# Side chains at the interface of a minibinder and a sigma-70 factor

A helix-borne tyrosine, its ring met by a cluster of hydrophobic binder side chains, was the landmark of this site on the RNA polymerase sigma-70 factor from Bacteroidota. All structures and binding outcomes described here were computed, not measured.

Target sequence: MDLALAIKYGDEAAFEQVYQQFRRKGYYYFLRKTNSAEDAKDLLQTTFLRLWQYRHIINPDFSIDNQLFYIARTVLIDHIRKANRQEEISLTVHAGLQRKEEENFQAMEFDVRRRVEVILGTMPELRSKVFRLHKIEGYSYKEIAQLLEISEKSVDNHLSKALRKLREDLSLPLFLILLFFK

Starting minibinder, 93 residues: SYLEAFPLLLFIMPEVQEYVEKEKDPNSPQVLVFNMYQQFLQALQQGADEEELERIRDEAIKVVEENAPPSDKEVLKEVAEELYQIFKEVLNQ

Modelled complex:
Amino acid sequence: MDLALAIKYGDEAAFEQVYQQFRRKGYYYFLRKTNSAEDAKDLLQTTFLRLWQYRHIINPDFSIDNQLFYIARTVLIDHIRKANRQEEISLTVHAGLQRKEEENFQAMEFDVRRRVEVILGTMPELRSKVFRLHKIEGYSYKEIAQLLEISEKSVDNHLSKALRKLREDLSLPLFLILLFFK
Amino acid sequence: SYLEAFPLLLFIMPEVQEYVEKEKDPNSPQVLVFNMYQQFLQALQQGADEEELERIRDEAIKVVEENAPPSDKEVLKEVAEELYQIFKEVLNQ
């Protein structure tokens, strides 16, 4: 059986087998990068915790080793950058390790809504109002144009500029959460 | 920081995928962004090099220019460039 496919669907024995096959390569990767046997062991464990947590995105058509190494790189990145990361990113990572994915996503969504309101407050009032009417309230361009007594082209222009400001002021993951608001 | 974004991208994308599977418009901003992300992720999963990531970015920008709604074109091209930078930095670690 393909080990990547088995892990994707929750096979713990396949997960243990991949761990045994990768652990030496993964350990020496982290040892080379950190010069610490203690850190290398911890980061290897974290790598496999993430593989299990995110097993649904494993692509069984590709090498499990390549997929493990990109996860290992993310673990190394987090290790190097220390606990003083920005609050929104740090809080979300800790929540994802300790809670159900659905509950953690809802916490991120709440934080993104709060950040969006701050950013909208830095825009011209008409622009922020157009954005709220369209994105939050679900009004069409035509409806907004009628409500605000502006052209549909003006609605489009305000939406474009609002989206650009939000793109500039939010990290990409937070901007993507905004883009997918219901 | 680009590097800090990648773990968050991995975390949010299952929810994004569920949304995209229900979306009927293949040229919606949400579908276009998800498709870009998937191409970059598959490249990492295949062991691609930086040249392949550049090709994926350039193709994504072309797709956006040809298909995205006018108000979204500039932002989505910026998203394609930023995804490229994120995945490139992950690749180089």

That tyrosine, target Y70, lay against binder helices 1 and 2. Helix 1 also reached target F105 and the hydrophobic stretch near the target's C terminus, while helix 4 ran past target Y141, R167 and L172. Each step made one or two substitutions in the current lead, the best design up to that point, and was compared with it.

## Helix 4 and the ends of helix 2

Step 1 made E82→V in helix 4, where the glutamate formed a salt bridge with target R167 and rested against L172. Computed binding went down sharply. The variant could not be placed reliably on the target, but a short, uncharged valine cannot pair with arginine, which probably explained the loss.

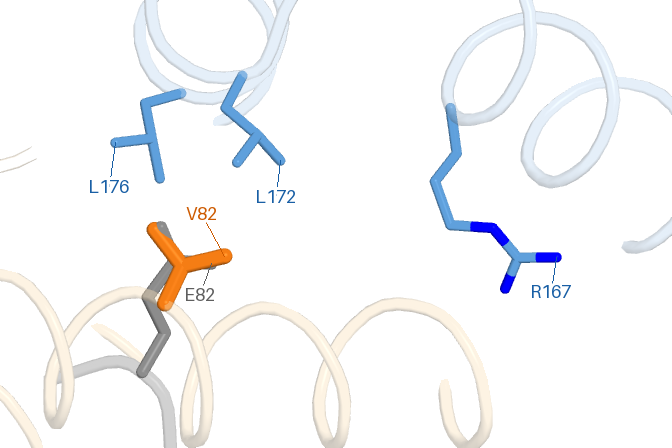
E82→V beside target R167, L172 and L176, with the old side chain gray, the new one orange and target residues blue. Dashes in these pictures mark polar contacts in a single prediction; the text counts only contacts that most of the models share.

Step 2 combined P29→M in helix 2 with G47→T in the following loop; neither original residue had a lasting target contact. Predicted affinity was lower, and the binding pose was uncertain. Proline and glycine both shape the backbone, so the binder's fold may have suffered, though neither substitution was tested alone.

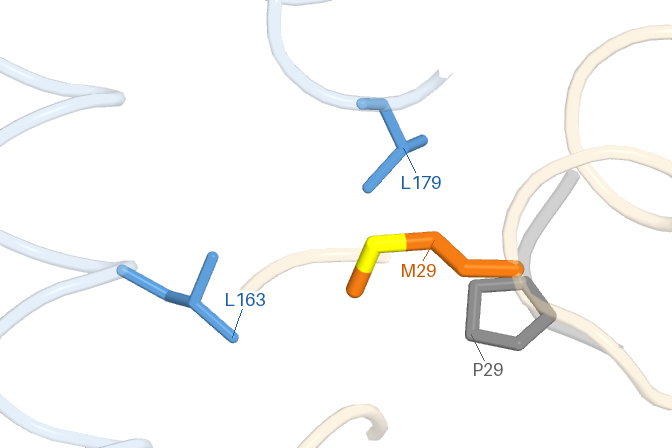
P29→M laid onto the earlier design's pose, near target L163 and L179.

## Contacts around target F105, Y141 and I77

Step 3 paired E15→L, at a helix 1 residue lying against target F105, with Q46→L, at a helix 2 residue touching target F62. Computed binding stayed about level, and the pair was not kept. In a shifted pose, L15 still met target F105, while L46 had no stable partner. Binder Q30 gained contact with target L179, perhaps offsetting packing lost by binder F11 and I12.

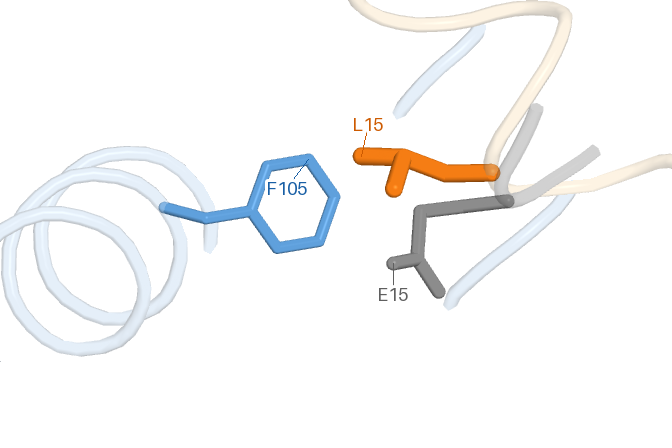
E15→L beside target F105, with the old binder laid onto the new pose.

In step 4, S71→D replaced a helix 4 serine that hydrogen-bonded to target Y141. Predicted affinity came out lower. No dependable pose emerged, but a larger, negatively charged side chain may have been a poor fit so near target D156.

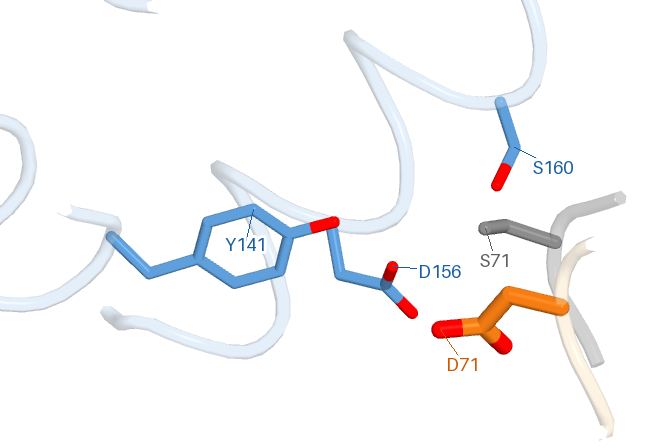
S71→D with target Y141, D156 and S160.

Step 5 tried E15→A, shortening the glutamate that leaned on target F105. Computed binding hardly moved, and the starting design remained the current lead. Alanine still touched the ring, suggesting that the glutamate's charge and length had added little.

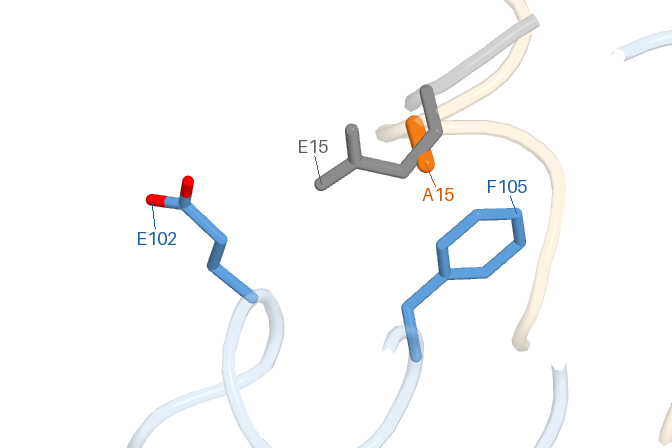
E15→A with target E102 and F105.

Step 6 made L3→D and P7→A in helix 1, where the leucine packed against target I77 and the proline grazed target D78. Computed binding went down. Neither new residue held a target contact, and the pose moved. Trading a hydrophobic contact for a charge was a plausible cause, although the proline's removal could also have contributed.

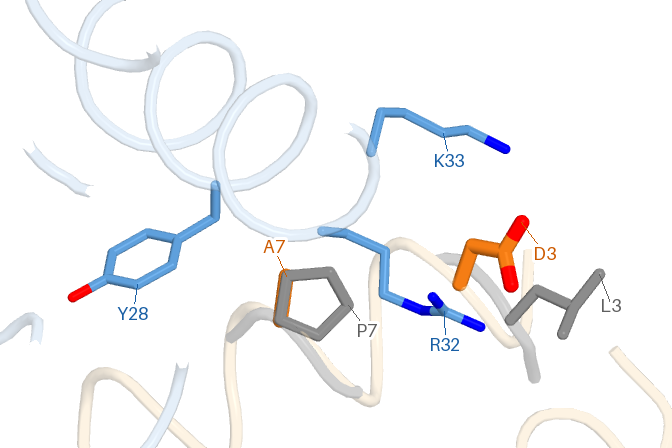
L3→D and P7→A with target Y28, R32 and K33, the old binder laid onto the new pose.

Step 7 brought together E15→F and Y19→Q, at helix 1 positions that touched target F105 and F180, respectively. Predicted affinity was higher, and this variant became the current lead. F15 lay against target E102 as well as F105, Q19 met target F181, and binder P29 picked up target L179. The broad aromatic face may have supplied packing that leucine and alanine could not, but the gain belonged to the pair.

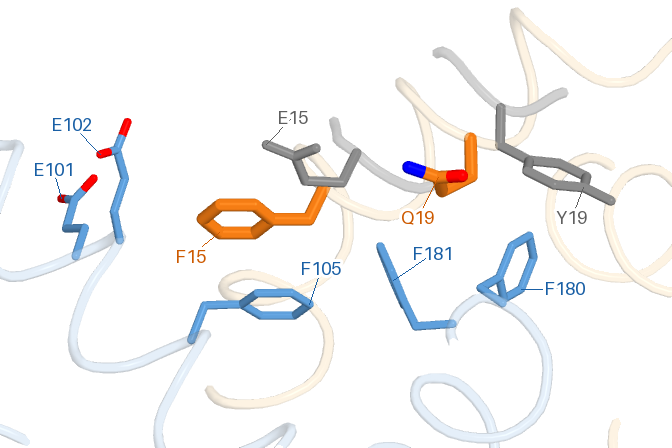
E15→F and Y19→Q among target E101, E102, F105, F180 and F181.

With F11→G, step 8 removed a helix 1 ring that contacted target E101, F105 and M108. The result was lower predicted affinity. Glycine kept none of those contacts, and its flexibility may also have weakened the helix.

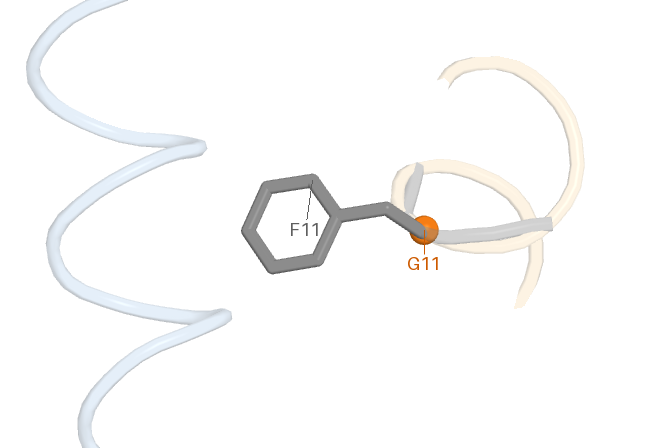
F11→G, with the old binder laid onto the new pose and no target residue close enough to draw.

## The target's C-terminal stretch and F62 loop

Step 9 introduced V79→F in helix 4, where valine sat against target L172 and F175. Computed binding went down by a wide margin. Phenylalanine retained both partners and also reached target L176, so the contacts alone did not explain the drop. The ring was probably too bulky for a space that valine already filled.

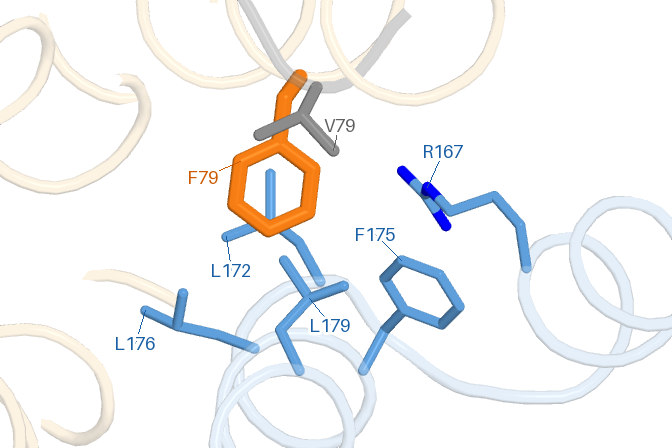
V79→F among target R167, L172, F175, L176 and L179.

Step 10 made Q46→M at the glutamine touching target F62. Predicted affinity was essentially unchanged, and the glutamine stayed. Like leucine before it, methionine made no persistent target contact, which suggested that this contact with the loop mattered little.

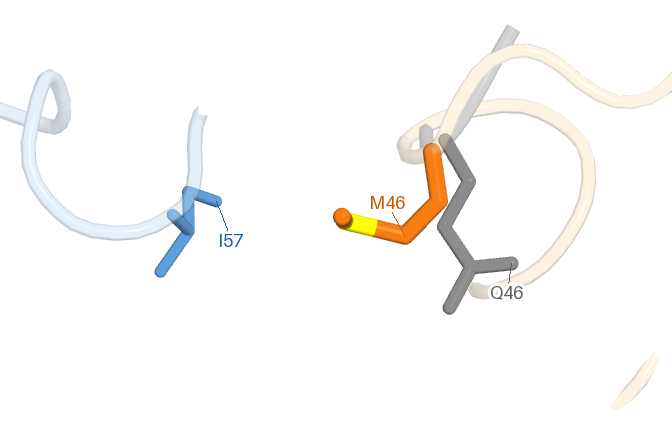
Q46→M near target I57, with the old binder laid onto the new pose.

In step 11, V16→M lengthened a helix 1 side chain that rested on target F180. Computed binding went up, and the substitution joined F15 and Q19 in the current lead. Methionine touched both target L176 and F180, while binder L9 gained contact with target P173 and binder M13 with target I57. A longer, flexible hydrophobic chain seemed to cover this surface more fully.

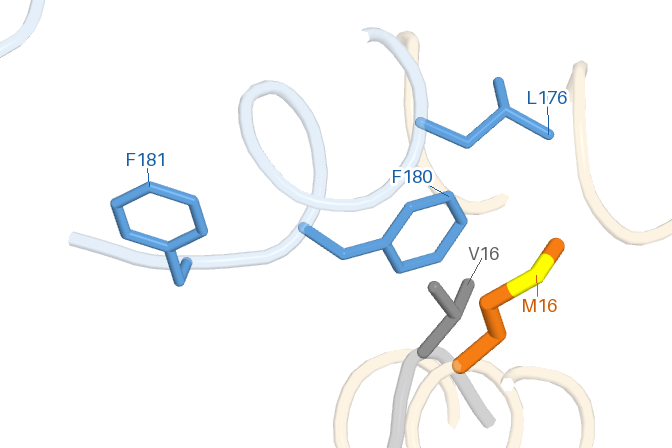
V16→M with target L176, F180 and F181.

## The middle of helix 1 and the face of helix 4

Step 12 tested F11→L, at a ring that now contacted target E101, N104, F105 and M108. Predicted affinity held about steady, and the substitution was not carried forward. Of those partners, leucine kept only E101. Taken with the glycine result, this suggested that position 11 needed some hydrophobic bulk or helix support, but not necessarily a ring.

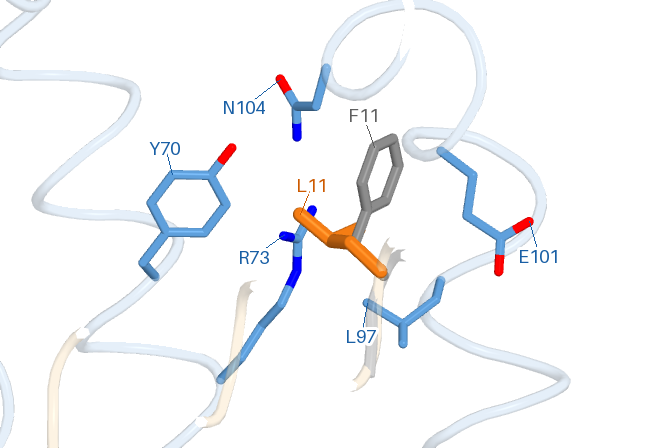
F11→L with target Y70, R73, L97, E101 and N104, the old binder laid onto the new pose.

Step 13 made S71→N. In the current lead, the serine hydrogen-bonded to target Y141, had backbone hydrogen bonds with Y141, D156 and S160, and nestled against L159. Computed binding went down. Asparagine preserved only a hydrogen bond to target Y141, so its extra size probably prevented the close approach that the other contacts required.

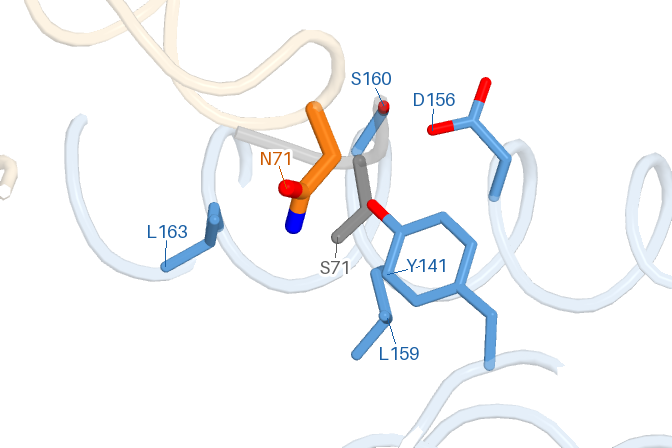
S71→N among target Y141, D156, L159, S160 and L163.

In step 14, P14→L replaced a helix 1 proline that touched target H56. There was little difference in predicted affinity, and the proline was retained. Leucine only brushed target E101. Neighboring binder residues gained some contacts and lost others, and these changes may have cancelled out.

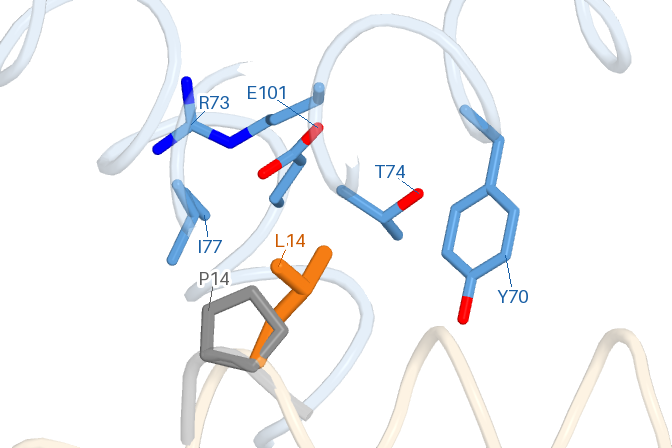
P14→L with target Y70, R73, T74, I77 and E101, the old binder laid onto the new pose.

Step 15 combined L44→V, at a helix 2 leucine lying on target Y70, with V79→F, at the valine against target L172 and F175. Predicted affinity was far lower. V44 no longer reached the tyrosine, F79 again added target L176, and the pose shifted, with helix 1 losing its contacts with target T74 and I77. V79→F alone had already been very costly, so crowding there could account for the result, leaving the effect of L44→V unresolved.

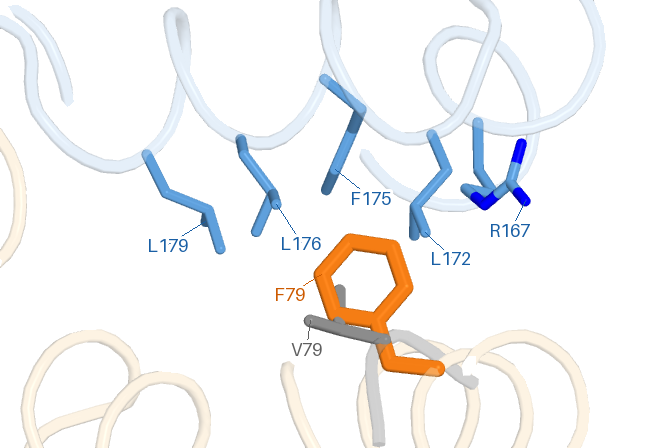
V79→F with target R167, L172, F175, L176 and L179.

Step 16 applied S71→D to the current lead, whose serine was hydrogen-bonded to target Y141, D156 and S160 and touched L159. Computed binding went down steeply. In an altered pose, aspartate leaned on target Y141 without those hydrogen bonds and sat close to the like charge of target D156. Repulsion probably compounded the size problem suggested by asparagine.

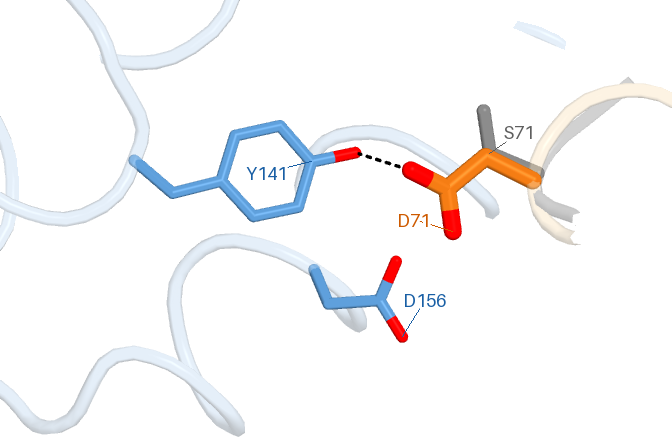
S71→D beside target Y141 and D156, with the old binder laid onto the new pose.

## Helix 2 beside target I57 and Q67

Step 17 made L41→M, where the leucine packed against target I57. Predicted affinity was higher, and the variant took over as the current lead. Methionine itself only skimmed I57, so its own contacts did not explain the gain. Elsewhere, binder F15 reached target E101, binder M16 reached target I177, and binder Q19 hydrogen-bonded to the backbone of target F180, while some other helix 1 contacts were lost. The flexible side chain may have let helix 1 settle differently.

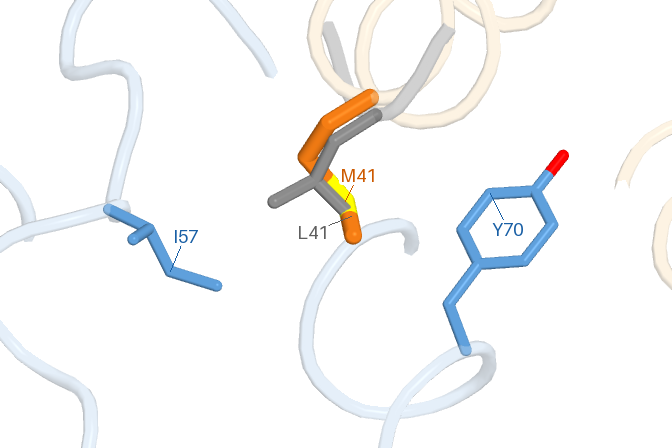
L41→M with target I57 and Y70.

In step 18, Q45→L replaced a glutamine that both hydrogen-bonded to and lay against target Q67. Computed binding was much the same, and the substitution was left out. Leucine contacted target Q67 and Y70, so added hydrophobic packing may have made up for the missing hydrogen bond.

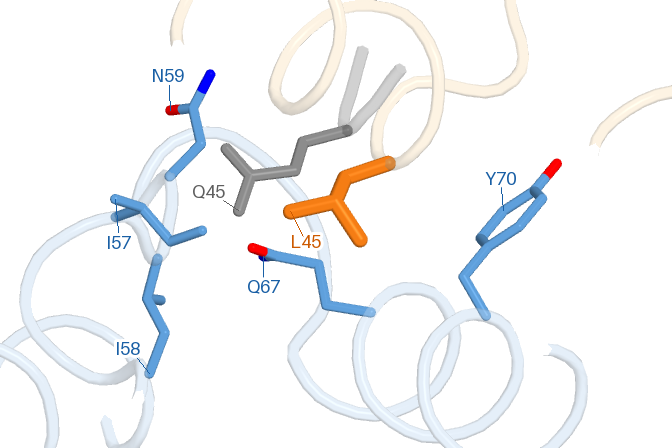
Q45→L among target I57, I58, N59, Q67 and Y70.

## The whole interface

The best design overall came from step 17 and carried E15→F, V16→M, Y19→Q and L41→M. Its predicted affinity was far higher than that of the starting design, and its interface was modelled with confidence.

Final sequence: SYLEAFPLLLFIMPFMQEQVEKEKDPNSPQVLVFNMYQQFMQALQQGADEEELERIRDEAIKVVEENAPPSDKEVLKEVAEELYQIFKEVLNQ

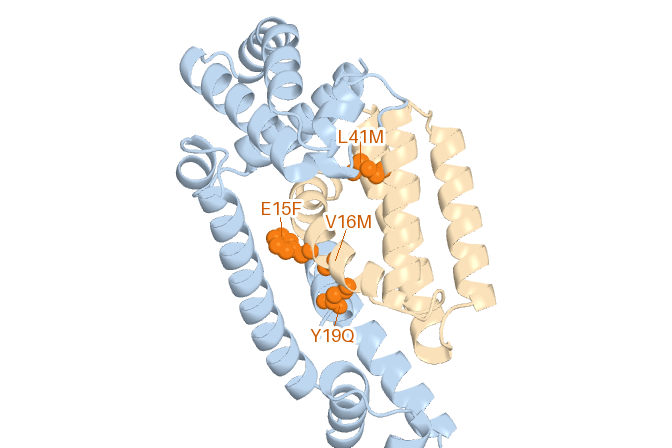
The final complex, with the target pale blue, the binder pale orange and side chains that differ from the start as orange spheres.

On binder helices 1 and 2, the predictions favored hydrophobic coverage of target F105 and the stretch from L176 to F180. That meant methionine at position 16, phenylalanine at 15 together with glutamine at 19, and a substantial side chain at 11, where leucine served about as well as phenylalanine. Methionine was preferred to leucine at 41, possibly through an indirect effect. Positions 14, 45 and 46 tolerated the substitutions tried.

On binder helix 4, the predictions favored close fit and matched charge: a small serine at 71 beside target Y141 and D156, a compact valine at 79 against target L172 and F175, and a glutamate at 82 to pair with target R167. They argued most strongly against aspartate at 71, phenylalanine at 79 and valine at 82, and also against asparagine at 71 and glycine at 11. On the weaker evidence of paired substitutions, they favored keeping binder L3 against target I77 and leaving the backbone-shaping binder residues P7, P29 and G47 in place.